The target is a putative Se/S carrier protein-like domain-containing protein from Syntrophomonadaceae.

Target sequence: MNNELITINEFYLFTFVSTSHALKAEKVLKNAGGEFIMIPTLREISSSCGLSIKIAPPFLKEYQELFKENKVALAGTYYVTKEQGKNLVRKLDA

Starting nanobody, numbered sequentially along its chain: DVQLQASGGGSVQAGGSLRLSCVASQNISSFIQLGWYRQVPGSQRERVALIMRDNPYYAGSVEGRFTISRDNAKNSIYLQMNNLKPEDSAVYYCRAANLREYWGQGTQVTVSS

Folding the sequences together gives this model.
Amino acid sequence: MNNELITINEFYLFTFVSTSHALKAEKVLKNAGGEFIMIPTLREISSSCGLSIKIAPPFLKEYQELFKENKVALAGTYYVTKEQGKNLVRKLDA
Amino acid sequence: DVQLQASGGGSVQAGGSLRLSCVASQNISSFIQLGWYRQVPGSQRERVALIMRDNPYYAGSVEGRFTISRDNAKNSIYLQMNNLKPEDSAVYYCRAANLREYWGQGTQVTVSS
């Protein structure tokens, strides 16, 4: 699972208001048994926190609920596709 | 591709019970999310119960009345529904997800007062 998640070309990315919230999100997902990767925030995204969480697309809704229930403060949620080595990034409405 | 076959729906009086079953065509032990969702015509599909790896989660409206479970040996996911109410009437769909998601065809549950 993690190896496949590293290489997928279509994914969602969560950004956070601070490093402490990024770490809180990591703990929340680990405790729930969720699959994810912590990565540096993509250059295409303006964020105050340099850490982001990458997830496979089917997990979006359930992880959003976990973050809401655990009061994880997101800065944004992004849909990312890779085309010809470039990231195409779309911010989802909050 | 994984195929999911849902069954066990039917008509029951309020206060009754039903047990839904969902059989997968392949091994379910690799899925991160296994769940049951329901939909009333004209509304969005809503989560009823979810197993995320080994942790169950329930919609508030069904907590304490419904129990989700799995049997990896039978490649099956179950939803035990007790103390059913008319507002539980819907088509129930099972779902399995890892990098991809798969849905069952649905099974109708009708609860009469």

All structures and binding effects described here are predicted by computation, not measured in a laboratory.

## Candidate 1: Q33→R

Weaker or stronger than the starting design, our first template: the binder with Q33→R in CDR1?

Prediction: Much weaker. The binder's Q33 rests against F59 and E62 on a target helix. Arginine might seem a natural partner for that glutamate, yet the candidate has no reliable docked structure. Its long, charged side chain may fit poorly beside the aromatic ring.

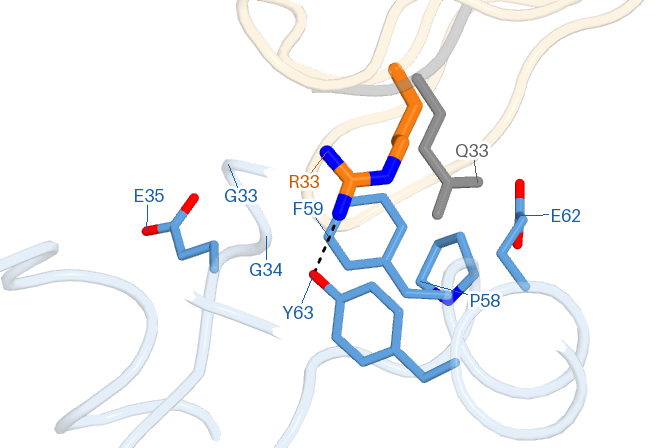
Q33→R near target F59 and E62, with the old side chain in gray, the new one in orange and target residues in blue. Each close-up shows one of several predicted models, with close polar atoms joined by dashes; the text follows the consensus of the predictions, so the two can differ.

## Candidate 2: N98→R

True or false: the N98→R variant, altered in CDR3, would outperform the template in binding the target.

Prediction: True, it would outperform it. The binder's N98 touches target M1, whereas arginine lies against E35 in a target loop and forms a salt bridge with it. The binder's R53 loses its own bridge to E35, so R98 may simply be the better-placed partner. This candidate becomes the template.

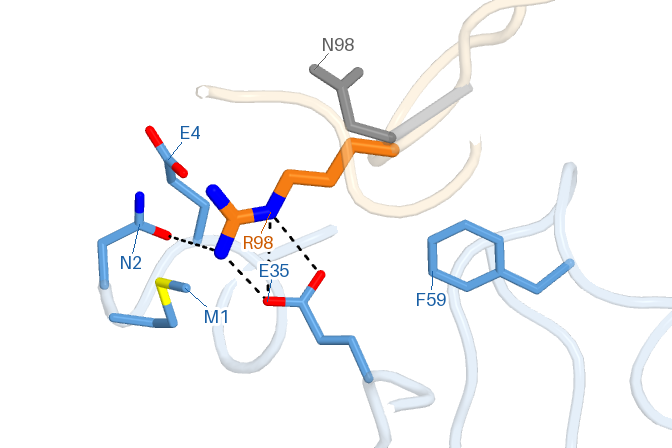
N98→R with target M1, E4 and E35.

## Candidate 3: M52→L

Any binding penalty from M52→L in CDR2?

Prediction: Yes, a large one. The binder's M52 nestles among target A32, G33, G34, Y63 and L66. Leucine keeps only A32 and G34. Both side chains are hydrophobic, but in these surroundings the shorter, branched leucine seems unable to match methionine's flexible reach. M52 stays.

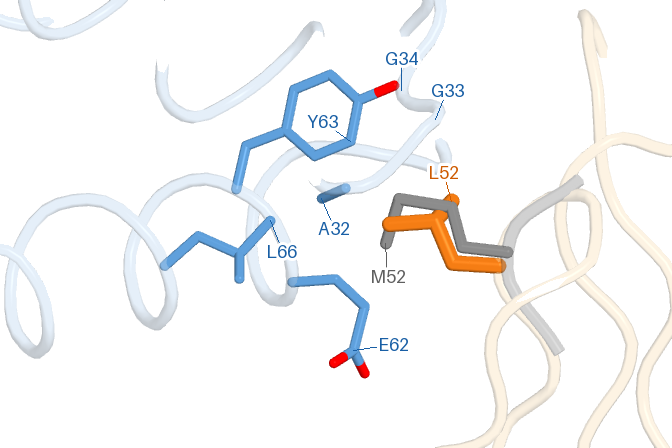
M52→L with target A32, G33, G34, Y63 and L66.

## Candidate 4: R98→E

Is binding to the target worse or better with R98→E?

Prediction: Far worse. Reversing the charge removes this position's salt bridge to target E35 and puts a negative group near target E4, where repulsion is likely. The binder's R53 recovers its bridge to E35, but the template remains well ahead.

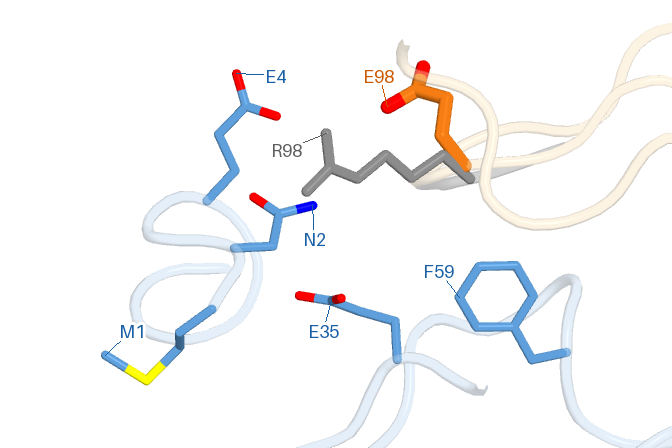
R98→E with target E4 and E35.

## Candidate 5: R98→K

Weaker or stronger: the binder with R98→K?

Prediction: Weaker. Lysine keeps the positive charge but leaves target E35, merely grazing target A56, P58 and F59, while the binder's R53 again takes up the bridge. Charge alone appears insufficient: arginine's longer reach and broad, flat tip probably matter. R98 is kept.

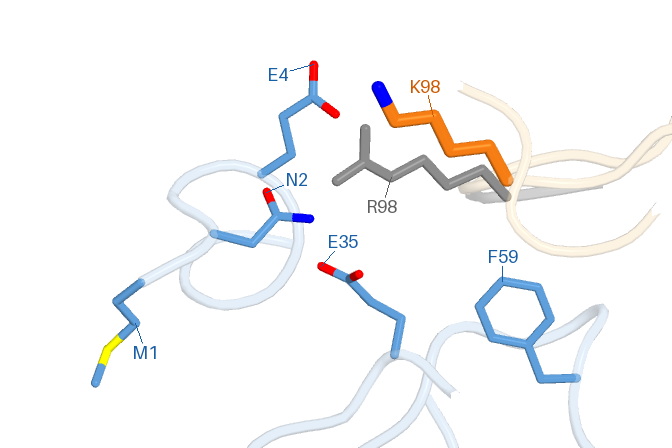
R98→K with target E35 and F59.

## Candidate 6: I32→T

True or false: the I32→T variant, altered in CDR1, would bind the target better than the template.

Prediction: False, the two would roughly tie. The binder's I32 leans on target E35 and F59, which the smaller threonine only brushes. The binder's Q33 also slips off target E62. These losses cost little, suggesting that position 32 carries little of the load. The template is unchanged.

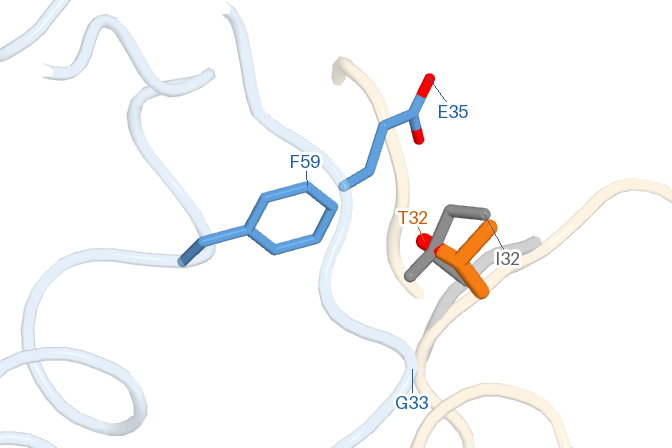
I32→T with target G33, E35 and F59.

## Candidate 7: L50→S, R98→I and E101→D

Any binding penalty from L50→S in CDR2 together with R98→I and E101→D in CDR3?

Prediction: Yes, a severe one, with no dependable placement on the target. The mutations shrink L50, which lies against target E62, remove the charge that pairs with target E35, and shorten E101, which touches target P58. Any of these could contribute, and none is adopted.

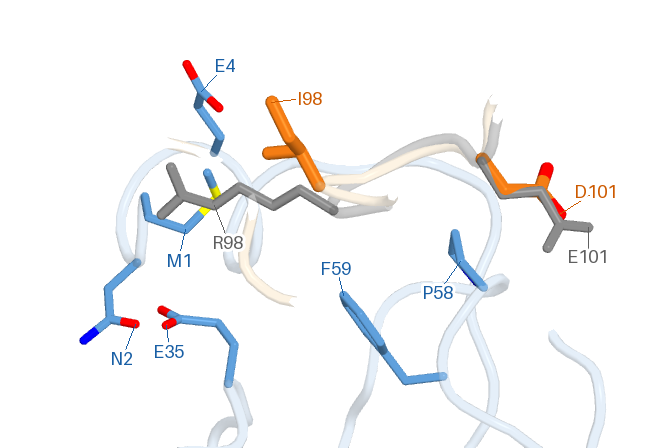
R98→I and E101→D with target E35, P58 and F59.

## Candidate 8: Y57→F

Is binding worse or better with Y57→F in CDR2?

Prediction: Better. Either ring sits against target A32, and the binder's N55 now settles against that alanine too. Losing the hydroxyl may let this part of CDR2 fit more snugly on a small nonpolar side chain. F57 joins R98 in the template.

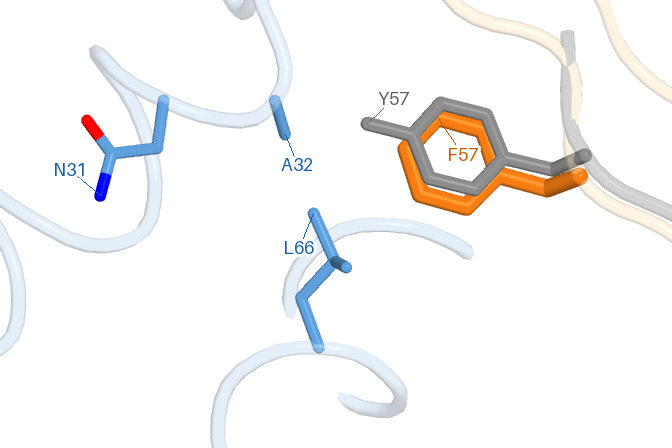
Y57→F with target N31, A32 and L66.

## Candidate 9: M52→L with F57 present

Weaker or stronger: the updated template with M52→L?

Prediction: Much weaker. Leucine holds target A32, G33 and G34 but misses Y63 and L66, both of which methionine reaches. The binder's N55 also loses its close fit against A32. Losing touch with Y63 and L66 is common to both leucine candidates and may explain their drop. M52 stays.

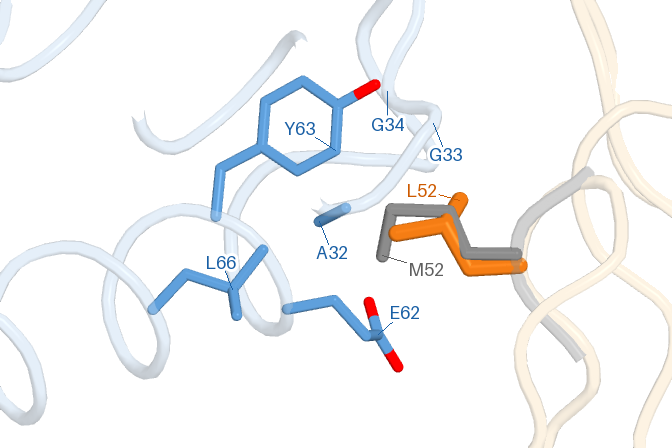
M52→L with target A32, G34, Y63 and L66.

## Candidate 10: N55→H, R95→I and A97→L

True or false: combining N55→H in CDR2 with R95→I and A97→L in CDR3 would improve binding over the template.

Prediction: False, it would badly underperform, and its position on the target is uncertain. In the template, N55 and R95 hydrogen-bond to the backbone of target A32 and P58, respectively, while A97 skims target P58 and F59. Isoleucine's side chain cannot supply such a bond, and histidine and leucine add bulk. Their separate effects are unresolved, and all are dropped.

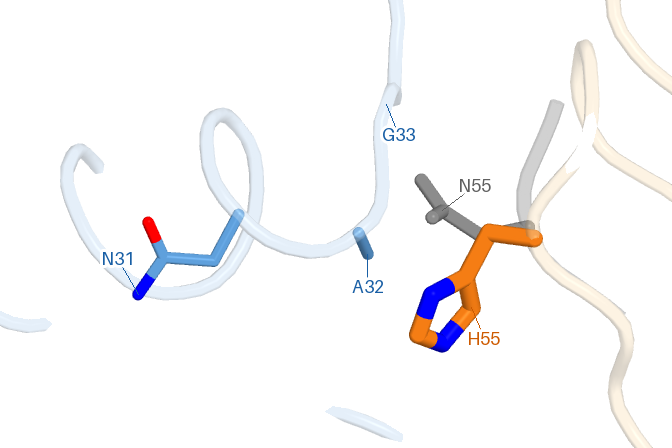
N55→H near target N31, A32 and G33, with the variant laid onto the earlier design's pose.

## Candidate 11: I32→N

Any binding penalty from I32→N?

Prediction: None to speak of, and no bonus either. Asparagine keeps isoleucine's contacts with target E35 and F59 and adds a hydrogen bond to the backbone of target G33. That bond may only repay the cost of taking a polar group out of water. The template keeps I32.

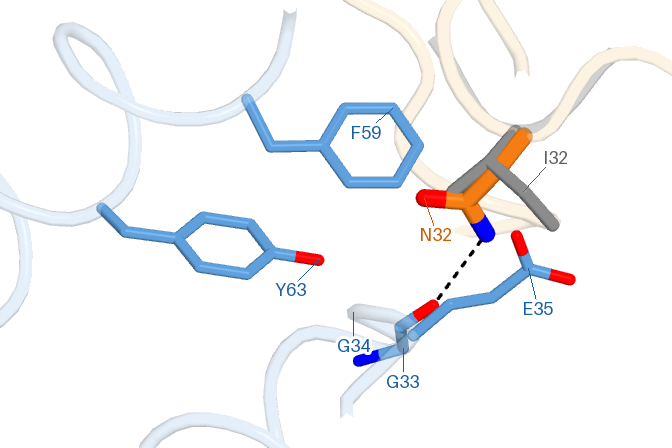
I32→N with target G33, E35 and F59.

## Candidate 12: L50→T, M52→G and N55→S

Is binding worse or better with L50→T, M52→G and N55→S, all in CDR2?

Prediction: Far worse. The original side chains cover target E62, the patch from A32 to G34, Y63 and L66, but their smaller replacements make no lasting contact. The binder's Y37 loses its hydrogen bond to target E62, and its R53 no longer rests on target G33. The binder's Q33 trades close packing for a hydrogen bond to E62, and its A97 meets target F59, but these do not compensate. CDR2 probably needs its collective bulk, and the template stands.

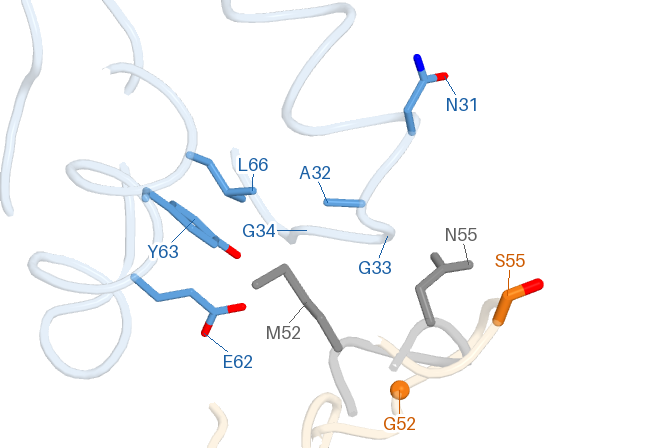
M52→G and N55→S with target A32, G33, G34, Y63 and L66.

## Candidate 13: L50→F

Weaker or stronger: the binder with L50→F?

Prediction: Weaker. Like leucine, phenylalanine lies against target E62, but its neighbors rearrange. The binder gains salt bridges from framework R47 to target E65 and from R95 to target E62, and its Q33 hydrogen-bonds to E62 instead of resting against it. Meanwhile, its M52 loses target L66. The disturbed packing may outweigh the added polar contacts, so L50 stays.

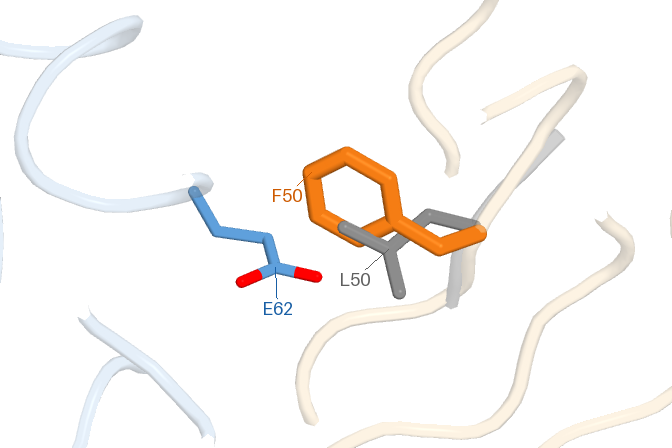
L50→F with target E62.

## Candidate 14: M52→H, A97→Y and L99→R

True or false: a variant with M52→H, A97→Y and L99→R would beat the template at binding.

Prediction: False, it would fall far behind, with no trustworthy bound arrangement. A polar ring replaces the methionine that reaches target Y63 and L66, a large ring replaces the alanine beside target P58 and F59, and a charge replaces the CDR3 leucine touching target E4 and I8. Each could disrupt packing, but none is isolated here. The template is retained.

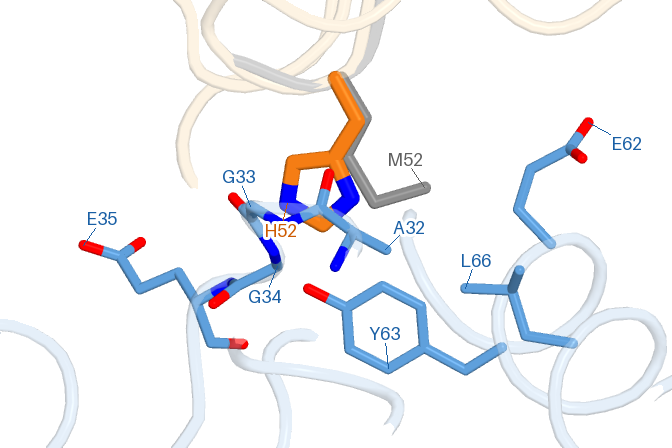
M52→H near target G34, Y63 and L66, with the variant laid onto the earlier design's pose.

## Candidate 15: A97→L

Any binding penalty from A97→L alone?

Prediction: Yes, a large one. The binder's A97 only lightly touches target P58 and F59, yet leucine leaves the candidate without a credible docked structure. A light contact need not mean spare room, and crowding is a plausible cause. This mutation could by itself account for the loss in candidate 10. A97 stays.

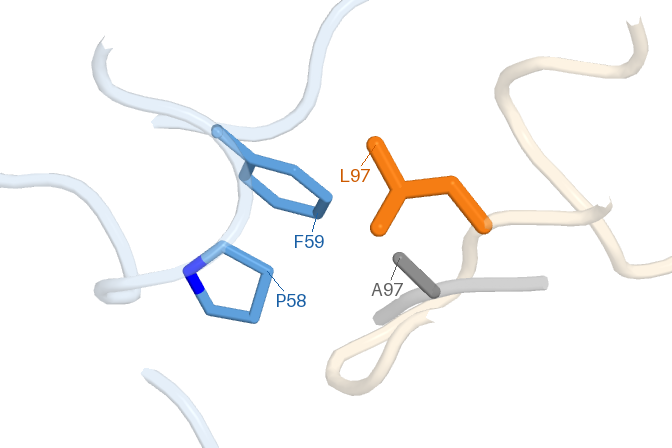
A97→L with target P58 and F59.

## Candidate 16: Q33→L, L50→F and M52→L

Is binding worse or better with Q33→L, L50→F and M52→L together?

Prediction: Better. The binder's L33 keeps glutamine's contacts with target F59 and E62, F50 stays against E62, and L52 reaches target Y63 as well as A32, G33 and G34. Target L66, no longer touched by position 52, is picked up by the binder's F57. The binder's R95 gains a salt bridge to E62 and its A97 closes on target P58, although its N55 eases away from target A32.

L50→F and M52→L each lower predicted binding alone, so these side chains seem to fit as a group. Q33→L is never tested alone and cannot take sole credit. All three enter the template.

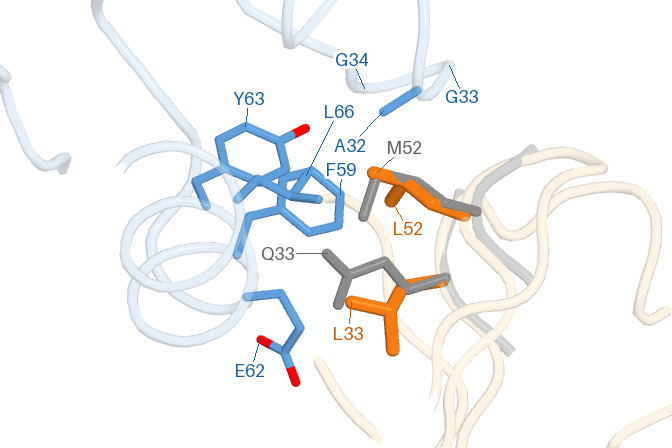
Q33→L and M52→L with target A32, F59, E62 and Y63.

## Candidate 17: L52→I

Weaker or stronger: the binder with L52→I?

Prediction: Neither. Isoleucine keeps target A32 and G33 but gives up G34 and Y63, and the binder's R98 loses a contact with target M1. The contacts do not explain why this costs so little. The template keeps L52.

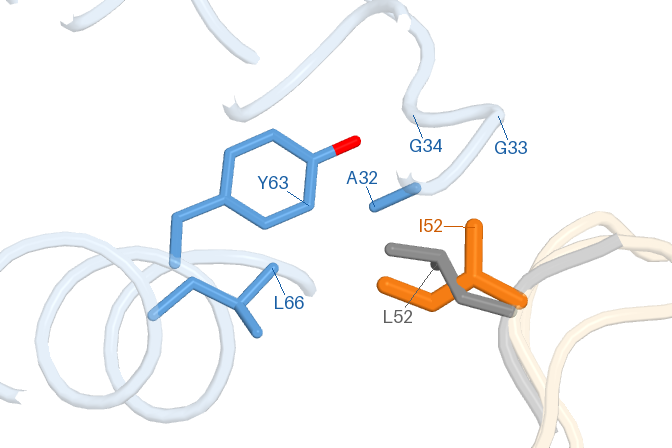
L52→I with target A32, G33, G34 and Y63.

## The resulting design and the target's preferences

The best design overall is candidate 16, carrying Q33→L, L50→F, M52→L, Y57→F and N98→R. Its interface is modelled with confidence, and it is predicted to bind far better than the starting nanobody.

Final sequence: DVQLQASGGGSVQAGGSLRLSCVASQNISSFILLGWYRQVPGSQRERVAFILRDNPFYAGSVEGRFTISRDNAKNSIYLQMNNLKPEDSAVYYCRAARLREYWGQGTQVTVSS

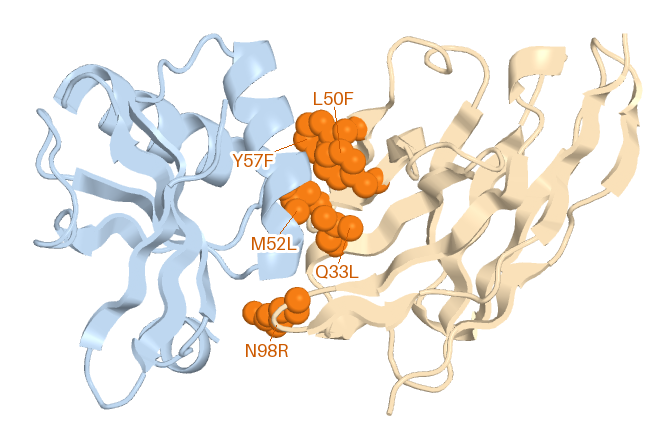
The final complex, with the target in pale blue, the binder in pale orange and side chains that differ from the start as orange spheres.

The predictions favor a hydrophobic group at binder positions 33, 50, 52 and 57, covering target F59, the side of E62, Y63, L66 and the stretch from A32 to G34. L33, F50 and L52 work in combination, and isoleucine serves about equally at 52 in that setting. With Q33 and L50 present, methionine is preferred to leucine there. Position 57 favors phenylalanine over tyrosine.

Around this group, the modelled binder meets the target's glutamates with arginines: R98 pairs with E35, R95 with E62 and R47 with E65. Its framework Y37 hydrogen-bonds to E62, its R53, N55 and R95 bond to the target backbone, and its L99 and E101 touch target I8 and P58, respectively. Of these positions, only 98 is tested alone, and it prefers arginine to asparagine, lysine and especially glutamate. Binder position 32 is forgiving, accepting isoleucine, threonine or asparagine.

The predictions argue against arginine at binder position 33, negative charge at 98 and shrinking positions 50, 52 and 55 together. They also favor keeping the small alanine at 97, where a bulkier leucine is poorly tolerated beside target P58 and F59.